# Mutating a minibinder against a RimJ/RimL family N-acetyltransferase

Our target was a RimJ/RimL family protein N-acetyltransferase from Bacillota.

Target sequence: MKFLDGDRIYLKHIDESDYQIIYRVVQDPEIRRLTGTQSFLTYEKIAEAYEGFKKQNNRIDLMIVLKENDEVIGDLALLDVDSRNRNGSVRIAIHEEKFRSNGYGTEALDIILKYAFDQMNLHRISLNVYSFNKRAKKSYEKLGFEQEGILREELFYDGIYHDNILMGLLKEEYKRKK

Starting binder: MTEEERLKILKKIHYEEKEKLVNVLVRLDAMGFKGVDVSEERKKAEEAMQAVFSILYRIQMRLEEIEDEREQ

Co-folded model of the target and the binder:
Amino acid sequence: MKFLDGDRIYLKHIDESDYQIIYRVVQDPEIRRLTGTQSFLTYEKIAEAYEGFKKQNNRIDLMIVLKENDEVIGDLALLDVDSRNRNGSVRIAIHEEKFRSNGYGTEALDIILKYAFDQMNLHRISLNVYSFNKRAKKSYEKLGFEQEGILREELFYDGIYHDNILMGLLKEEYKRKK
Amino acid sequence: MTEEERLKILKKIHYEEKEKLVNVLVRLDAMGFKGVDVSEERKKAEEAMQAVFSILYRIQMRLEEIEDEREQ
């Protein structure tokens, strides 16, 4: 069921029919590298996690779907929503290389940012990106995210330490960029 | 054959191995859901997956280094 509509994509809530997709995506080496995912999860653990997420009021978990053929091409989440301080964080993954660098990730982020700022009345959205993920960092900068800090050598992956870059975006900054 | 071309071939080969291992994990999890104790087999499949991930990670980091060198 469509939740938020965009130009080439729409966002839908993650439900049980999506768990097989999530299970296979978390086994993808490029997704694991870009997100820093290092654990192995069974299908049961993934299903339990997402069933649990449905009961939480401080997050939204969505699939990114192509309008032209209803193909799921990614997922995103708005996380750690704090309605008192009016902030949250965002996470996104485009599942396959052929869909990356096509503007789908930027479009999906723009959709959820508009919703977060306009409908949820949030003041600030944050994210993190590992230093080697230059494509994602550039996309976030185009949307108006600004670097706020670096967690030096926070990710240890296959014998190498990587920095974790912290970025943020304020509602008024987003509105000016538009 | 350039280093880049060789790495892309190796990437494809190891992605195919990853797909086979994912299919093994899918079958093992289905058996586990039905009550079969697959813990030993799953551990072995995870170890094999980790080895493949390590290779693919190094390949991708090197491919990105090559691209960065070309842009300088």

Nothing here was measured at the bench; every structure and every effect on binding was computed.

## 1. Q50W and D68Q

The Q50W and D68Q mutations together were predicted to be neutral for affinity, so the starting binder remained our template, the best design so far. On the binder's second helix, Q50 had only grazed target F40, whereas tryptophan lay against both Q38 and F40. Binder position 68 lost its salt bridge to target K134 but stayed in contact. A gain and a loss may have cancelled.

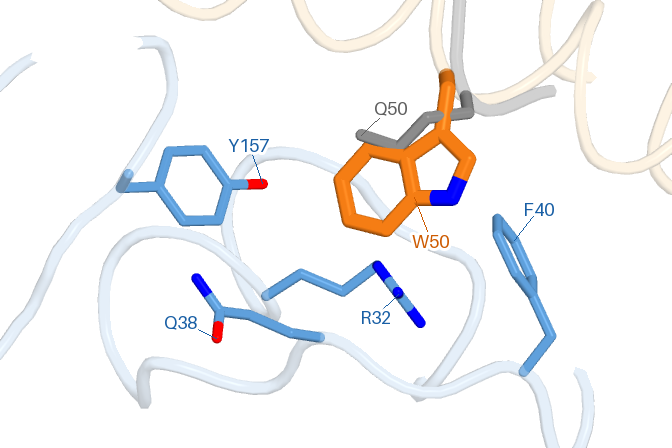
Q50W, with the old side chain gray, the new one orange, and target R32, Q38, F40 and Y157 blue. Only one of the repeated predictions is pictured each time, with dashes for its possible hydrogen bonds; the text goes by what most predictions agree on, which may be fewer bonds.

## 2. V22Y and F33K

Relative to the template, V22Y with F33K made a far better predicted binder. On the first helix, valine had rested against target Q27. The larger tyrosine also reached Y23 and R24 and hydrogen-bonded to Q20. Binder K33 merely brushed target E44, so tyrosine seemed the likelier contributor, although neither mutation was tested alone. We carried both forward.

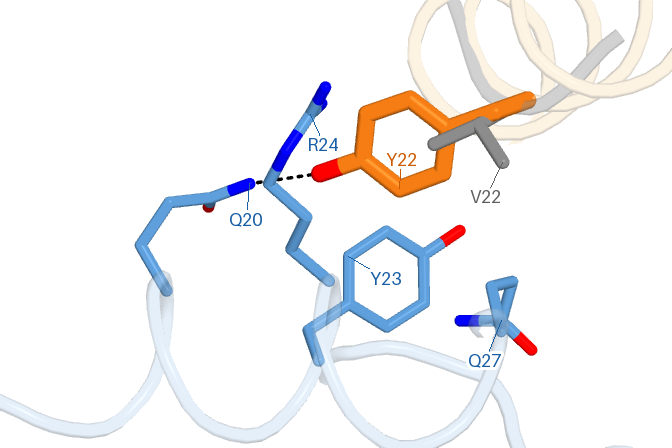
V22Y with target Q20, Y23, R24 and Q27.

## 3. L56A

What did L56A mean for complex formation? A predicted loss, so leucine stayed. Both side chains touched target P29, but alanine presumably covered less of that nonpolar ring. Elsewhere, binder D29 lost its hydrogen bond to the backbone of target Y43.

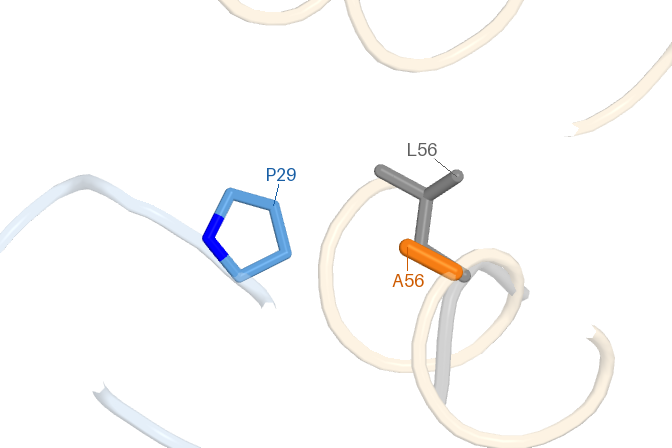
L56A beside target P29.

## 4. F53S and R58L

Incorporating F53S and R58L was predicted to reduce affinity sharply, and we kept neither. Binder F53 had nestled among target Q27, P29, R32 and F40, while R58 had held target D158 through a salt bridge and a backbone hydrogen bond. With the ring and the charge both gone, the mutant could not be placed reliably, and we could not apportion the damage.

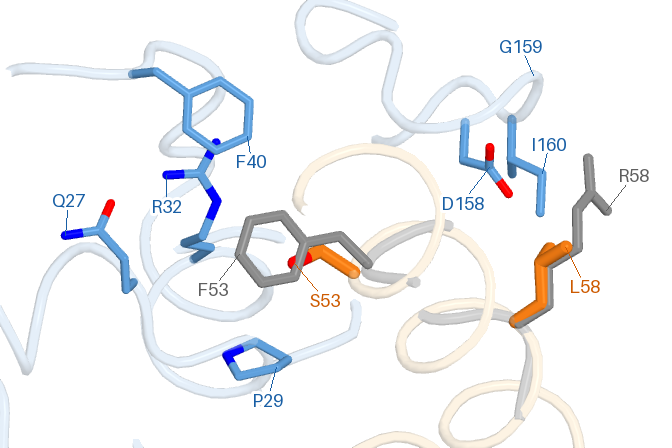
F53S and R58L overlaid on the template's pose, near target Q27, P29, R32, F40 and D158.

## 5. E46H and E64L

For E46H with E64L, the model returned severely impaired binding, and the template stood. Binder E46 had leaned on target F40, and E64 had formed a salt bridge with target R33, despite lying near the like-charged E30. Losing that bridge may have mattered, but we had two mutations and no trustworthy arrangement of the complex to inspect.

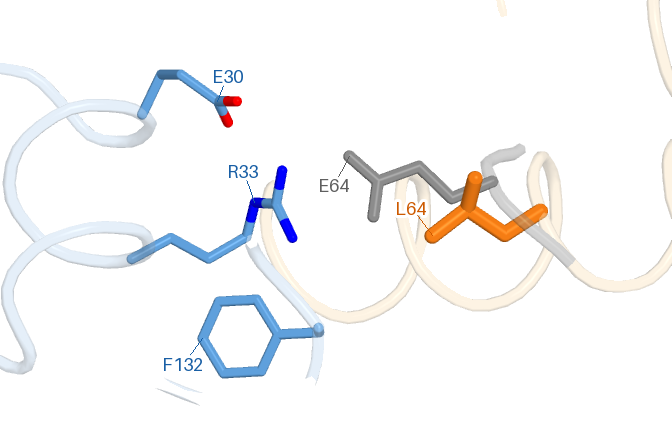
E64L overlaid on the template's pose, with target E30, R33 and F132.

## 6. Y15M and L56M

In comparison to the template, the binder carrying Y15M and L56M showed essentially no change in predicted affinity and was set aside. Each methionine lay against target P29, just as its predecessor had. Taken with L56A, this suggested that position 56 needed nonpolar bulk more than leucine's exact shape.

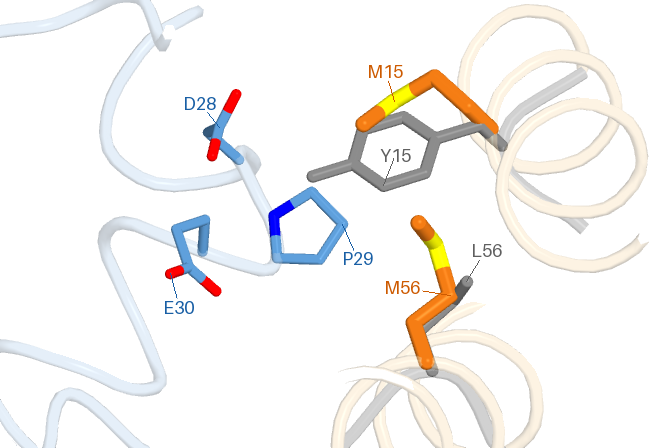
Y15M and L56M around target D28, P29 and E30.

## 7. K18W

The K18W mutation greatly enhanced predicted affinity and joined the template. On the first helix, lysine had touched target P29 while holding its positive charge near R24. Tryptophan spread across target R24, Q27, D28 and P29 and hydrogen-bonded to the Q27 backbone. Broader packing and relief from repulsion probably both helped. Farther away, binder K11 gained a salt bridge to target E97, and binder R42 a hydrogen bond to the backbone of target L41.

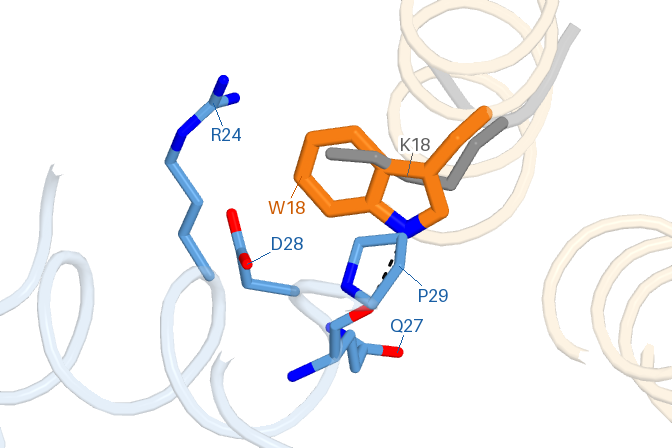
K18W with target R24, Q27, D28 and P29.

## 8. T2S and V26A

Relative to this template, T2S with V26A gave an equivalent predicted binder, and neither was retained. Binder position 2, in a loop, made no lasting contact as either residue. On the first helix, V26 had only skimmed target Q20 and Y23, and alanine still skimmed Y23, so there was apparently little to lose.

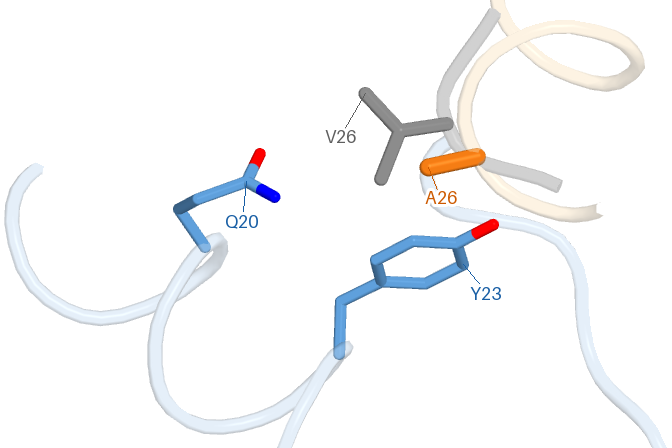
V26A near target Q20 and Y23.

## 9. V26A

And V26A by itself? It made no real difference to predicted complex formation, and valine stayed. Alanine again grazed target Y23. Binder D29 lost its bond to the target Y43 backbone, and binder R42 its packing against target T42, which suggested that neither contact was essential.

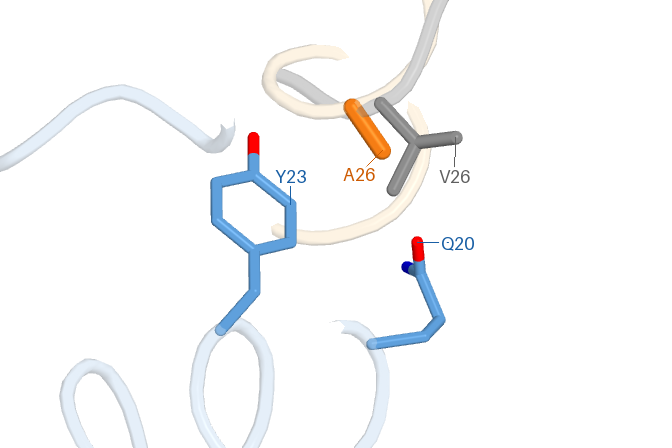
V26A alongside target Q20 and Y23.

## 10. V26M and E46R

Introducing V26M and E46R was expected to lower affinity, so both were dropped. Methionine remained at the fringe of target Q20 and Y23, and arginine still met target F40. However, binder R42 let go of target L41 and T42, and binder D29 of the Y43 backbone. A new positive charge one helical turn from R42 might have displaced it, although this pair could not establish that.

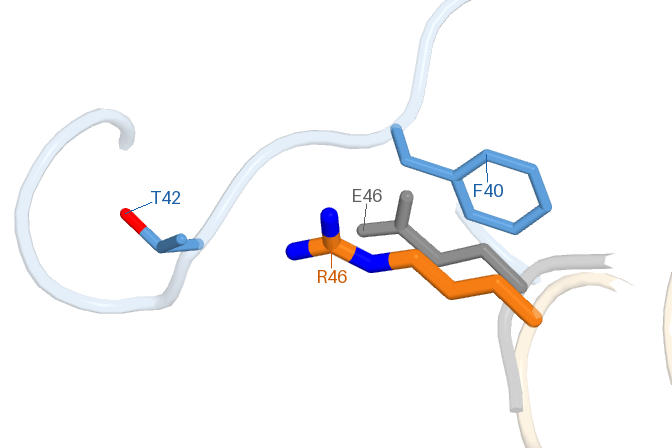
E46R with target F40 and T42.

## 11. Q50L and S54R

The model's answer for Q50L with S54R was essentially unaltered binding, leaving the template as it was. Leucine sat more fully against target F40 than glutamine had. Arginine exchanged serine's hydrogen bond to target D158 for packing there and a backbone hydrogen bond with Y157. Losses elsewhere, including binder Y57's contact with target D158, may have offset these additions.

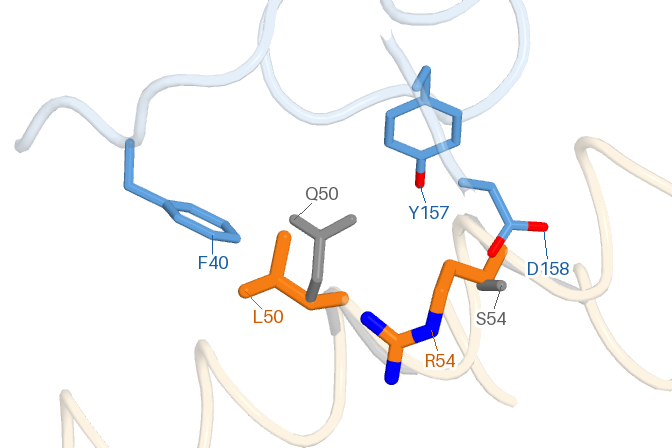
S54R and Q50L with target F40, Y157 and D158.

## 12. F53K

Compared with the template, the binder carrying F53K showed a large loss of predicted affinity and was discarded. Lysine kept contact with target P29 but gave up Q27, R32 and F40. A flexible, charged chain was probably a poor substitute for a broad aromatic face, especially near the target's positive R32.

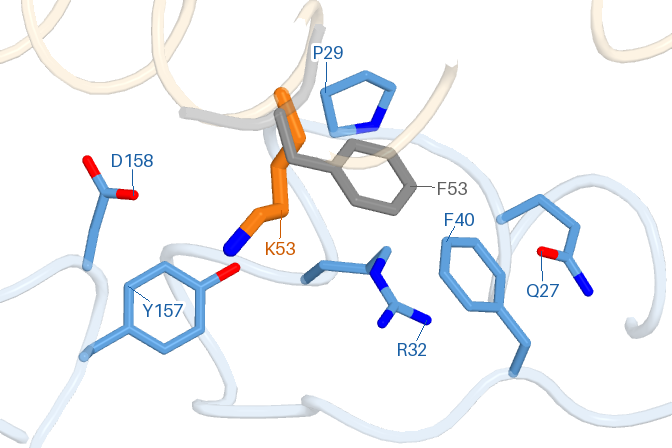
F53K among target Q27, P29, R32, F40, Y157 and D158.

## 13. W18E and Y57M

Together, W18E and Y57M strongly reduced computed affinity, and we kept the aromatics. Glutamate formed a salt bridge with target R24 and still touched P29, but lost tryptophan's hold on Q27 and D28. Methionine packed against target R33, Y157 and H162, without tyrosine's hydrogen bond to H162 or its D158 contact. Either mutation could have been costly, and the new salt bridge evidently did not compensate.

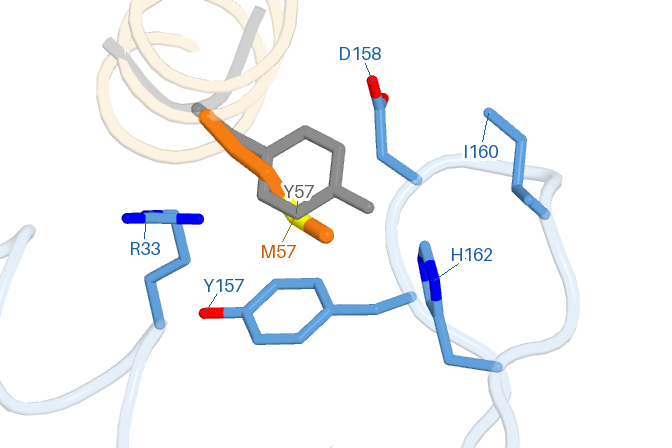
Y57M with target R33, Y157, D158, I160 and H162.

## 14. E64D

Set against the template, E64D made an equally good binder in the prediction and was not adopted. The shorter acid preserved the salt bridge to target R33 and no longer sat close to E30. Easing that possible repulsion seemed to matter little.

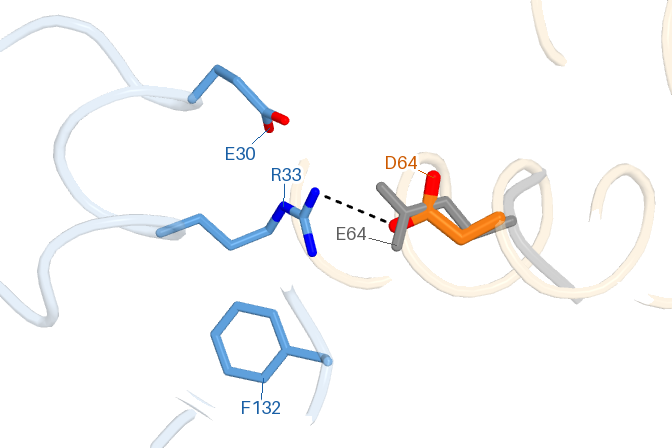
E64D near target E30, R33 and F132.

## 15. R42V

For R42V, the modelled consequence for complex formation was a large loss, so arginine stayed. From the second helix, it had hydrogen-bonded to the target L41 backbone and rested on T42. Valine, short and nonpolar, made no persistent contact. Binder W18 also lost its packing on target R24 and D28, and binder Y15 its bond to the target E30 backbone, hinting that R42 helped seat the whole binder.

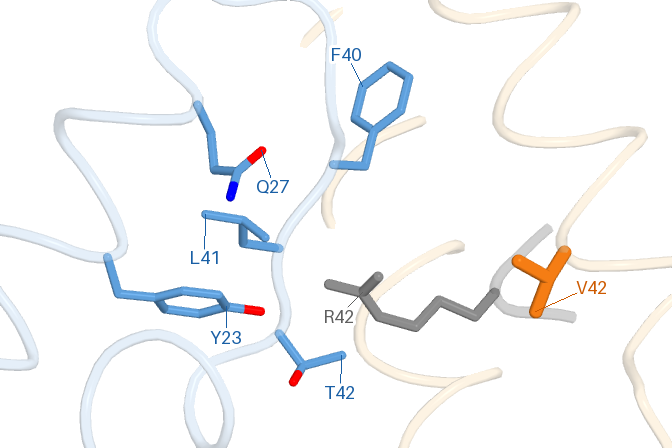
R42V with target Y23, Q27, F40, L41 and T42.

## 16. K33T and F53S

Incorporating K33T and F53S was predicted to reduce affinity, and neither went forward. Threonine gained a hydrogen bond to target E44, but serine barely reached target P29 and Y157, leaving phenylalanine's patch largely uncovered. That vacancy was the more plausible cause, although the mutations were not separated.

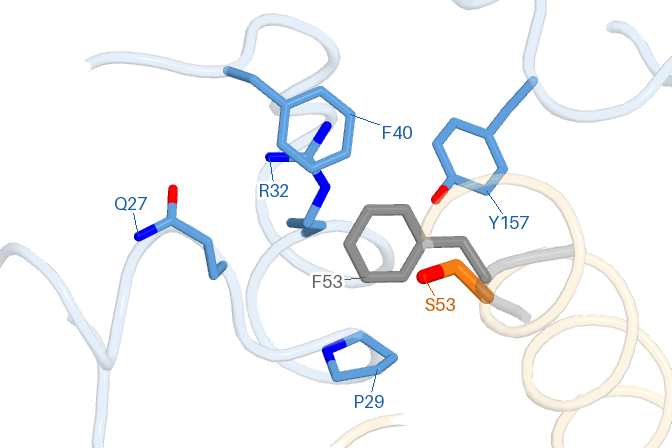
F53S with target Q27, P29, R32, F40 and Y157.

## 17. F53A

For F53A, the model reported impaired binding, and we kept phenylalanine. Alanine, like serine, only brushed target P29 and Y157. Here, removing the ring was enough by itself to do harm. The penalty was smaller than with lysine, consistent with an added cost for positive charge at this site.

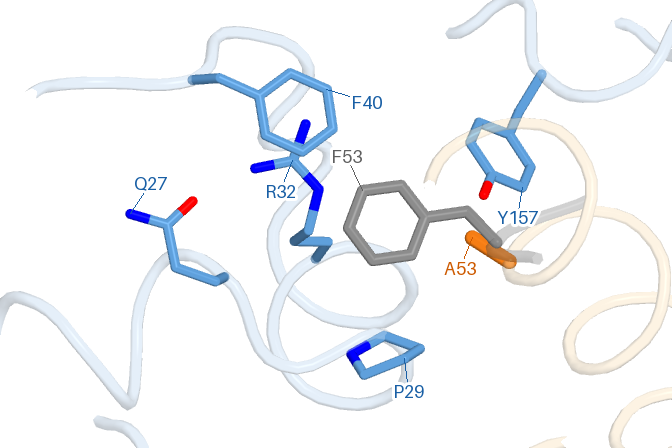
F53A among target Q27, P29, R32, F40 and Y157.

## 18. M49L

In comparison to the template, the M49L mutant showed no appreciable change in expected affinity, so methionine remained. Both side chains reached from the second helix to target F40, whose ring apparently accepted either similarly sized nonpolar partner.

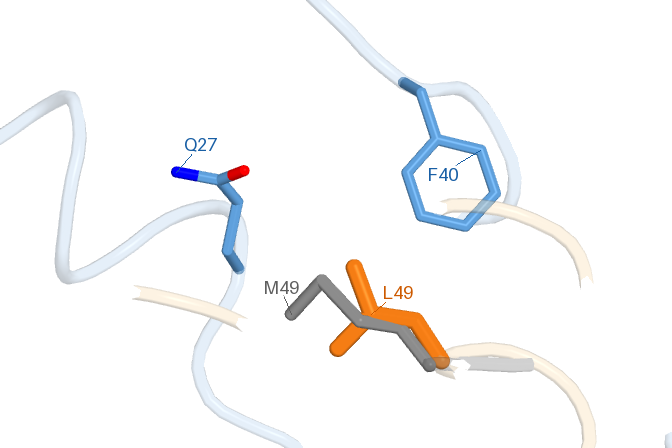
M49L beside target Q27 and F40.

## What this target wanted from a binder

The best design was mutant 7, carrying K18W, V22Y and F33K, with far better predicted binding than the start.

Final binder: MTEEERLKILKKIHYEEWEKLYNVLVRLDAMGKKGVDVSEERKKAEEAMQAVFSILYRIQMRLEEIEDEREQ

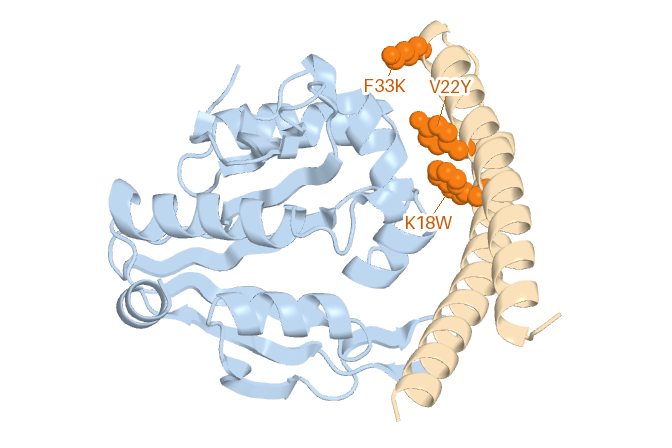
The final complex, with the target pale blue, the binder pale orange and the side chains that differ from the start as orange spheres.

On the binder's first helix, the predictions favored large aromatics that could also hydrogen-bond: tryptophan at 18, over target R24 and Q27 through P29, and probably tyrosine at 22, reaching toward Q20 and Y23.

On the second helix, they favored phenylalanine at 53 against target P29 and F40, arginine at 42 to reach the target L41 backbone, and a sizeable nonpolar residue at 56. Binder Y57 near target H162, R58 opposite D158, E46 beside F40 and an acid at 64 facing R33 also seemed worth preserving, although the losses there all came from paired mutations.

Binder positions 15, 49, 50, 54 and 68 tolerated the replacements tried, as position 26 did alanine, without predicted gain. The things to avoid were shrinking 53 or 56, replacing the long arginine at 42 with a short nonpolar residue, and putting lysine at 18 or 53, close to the target's own arginines.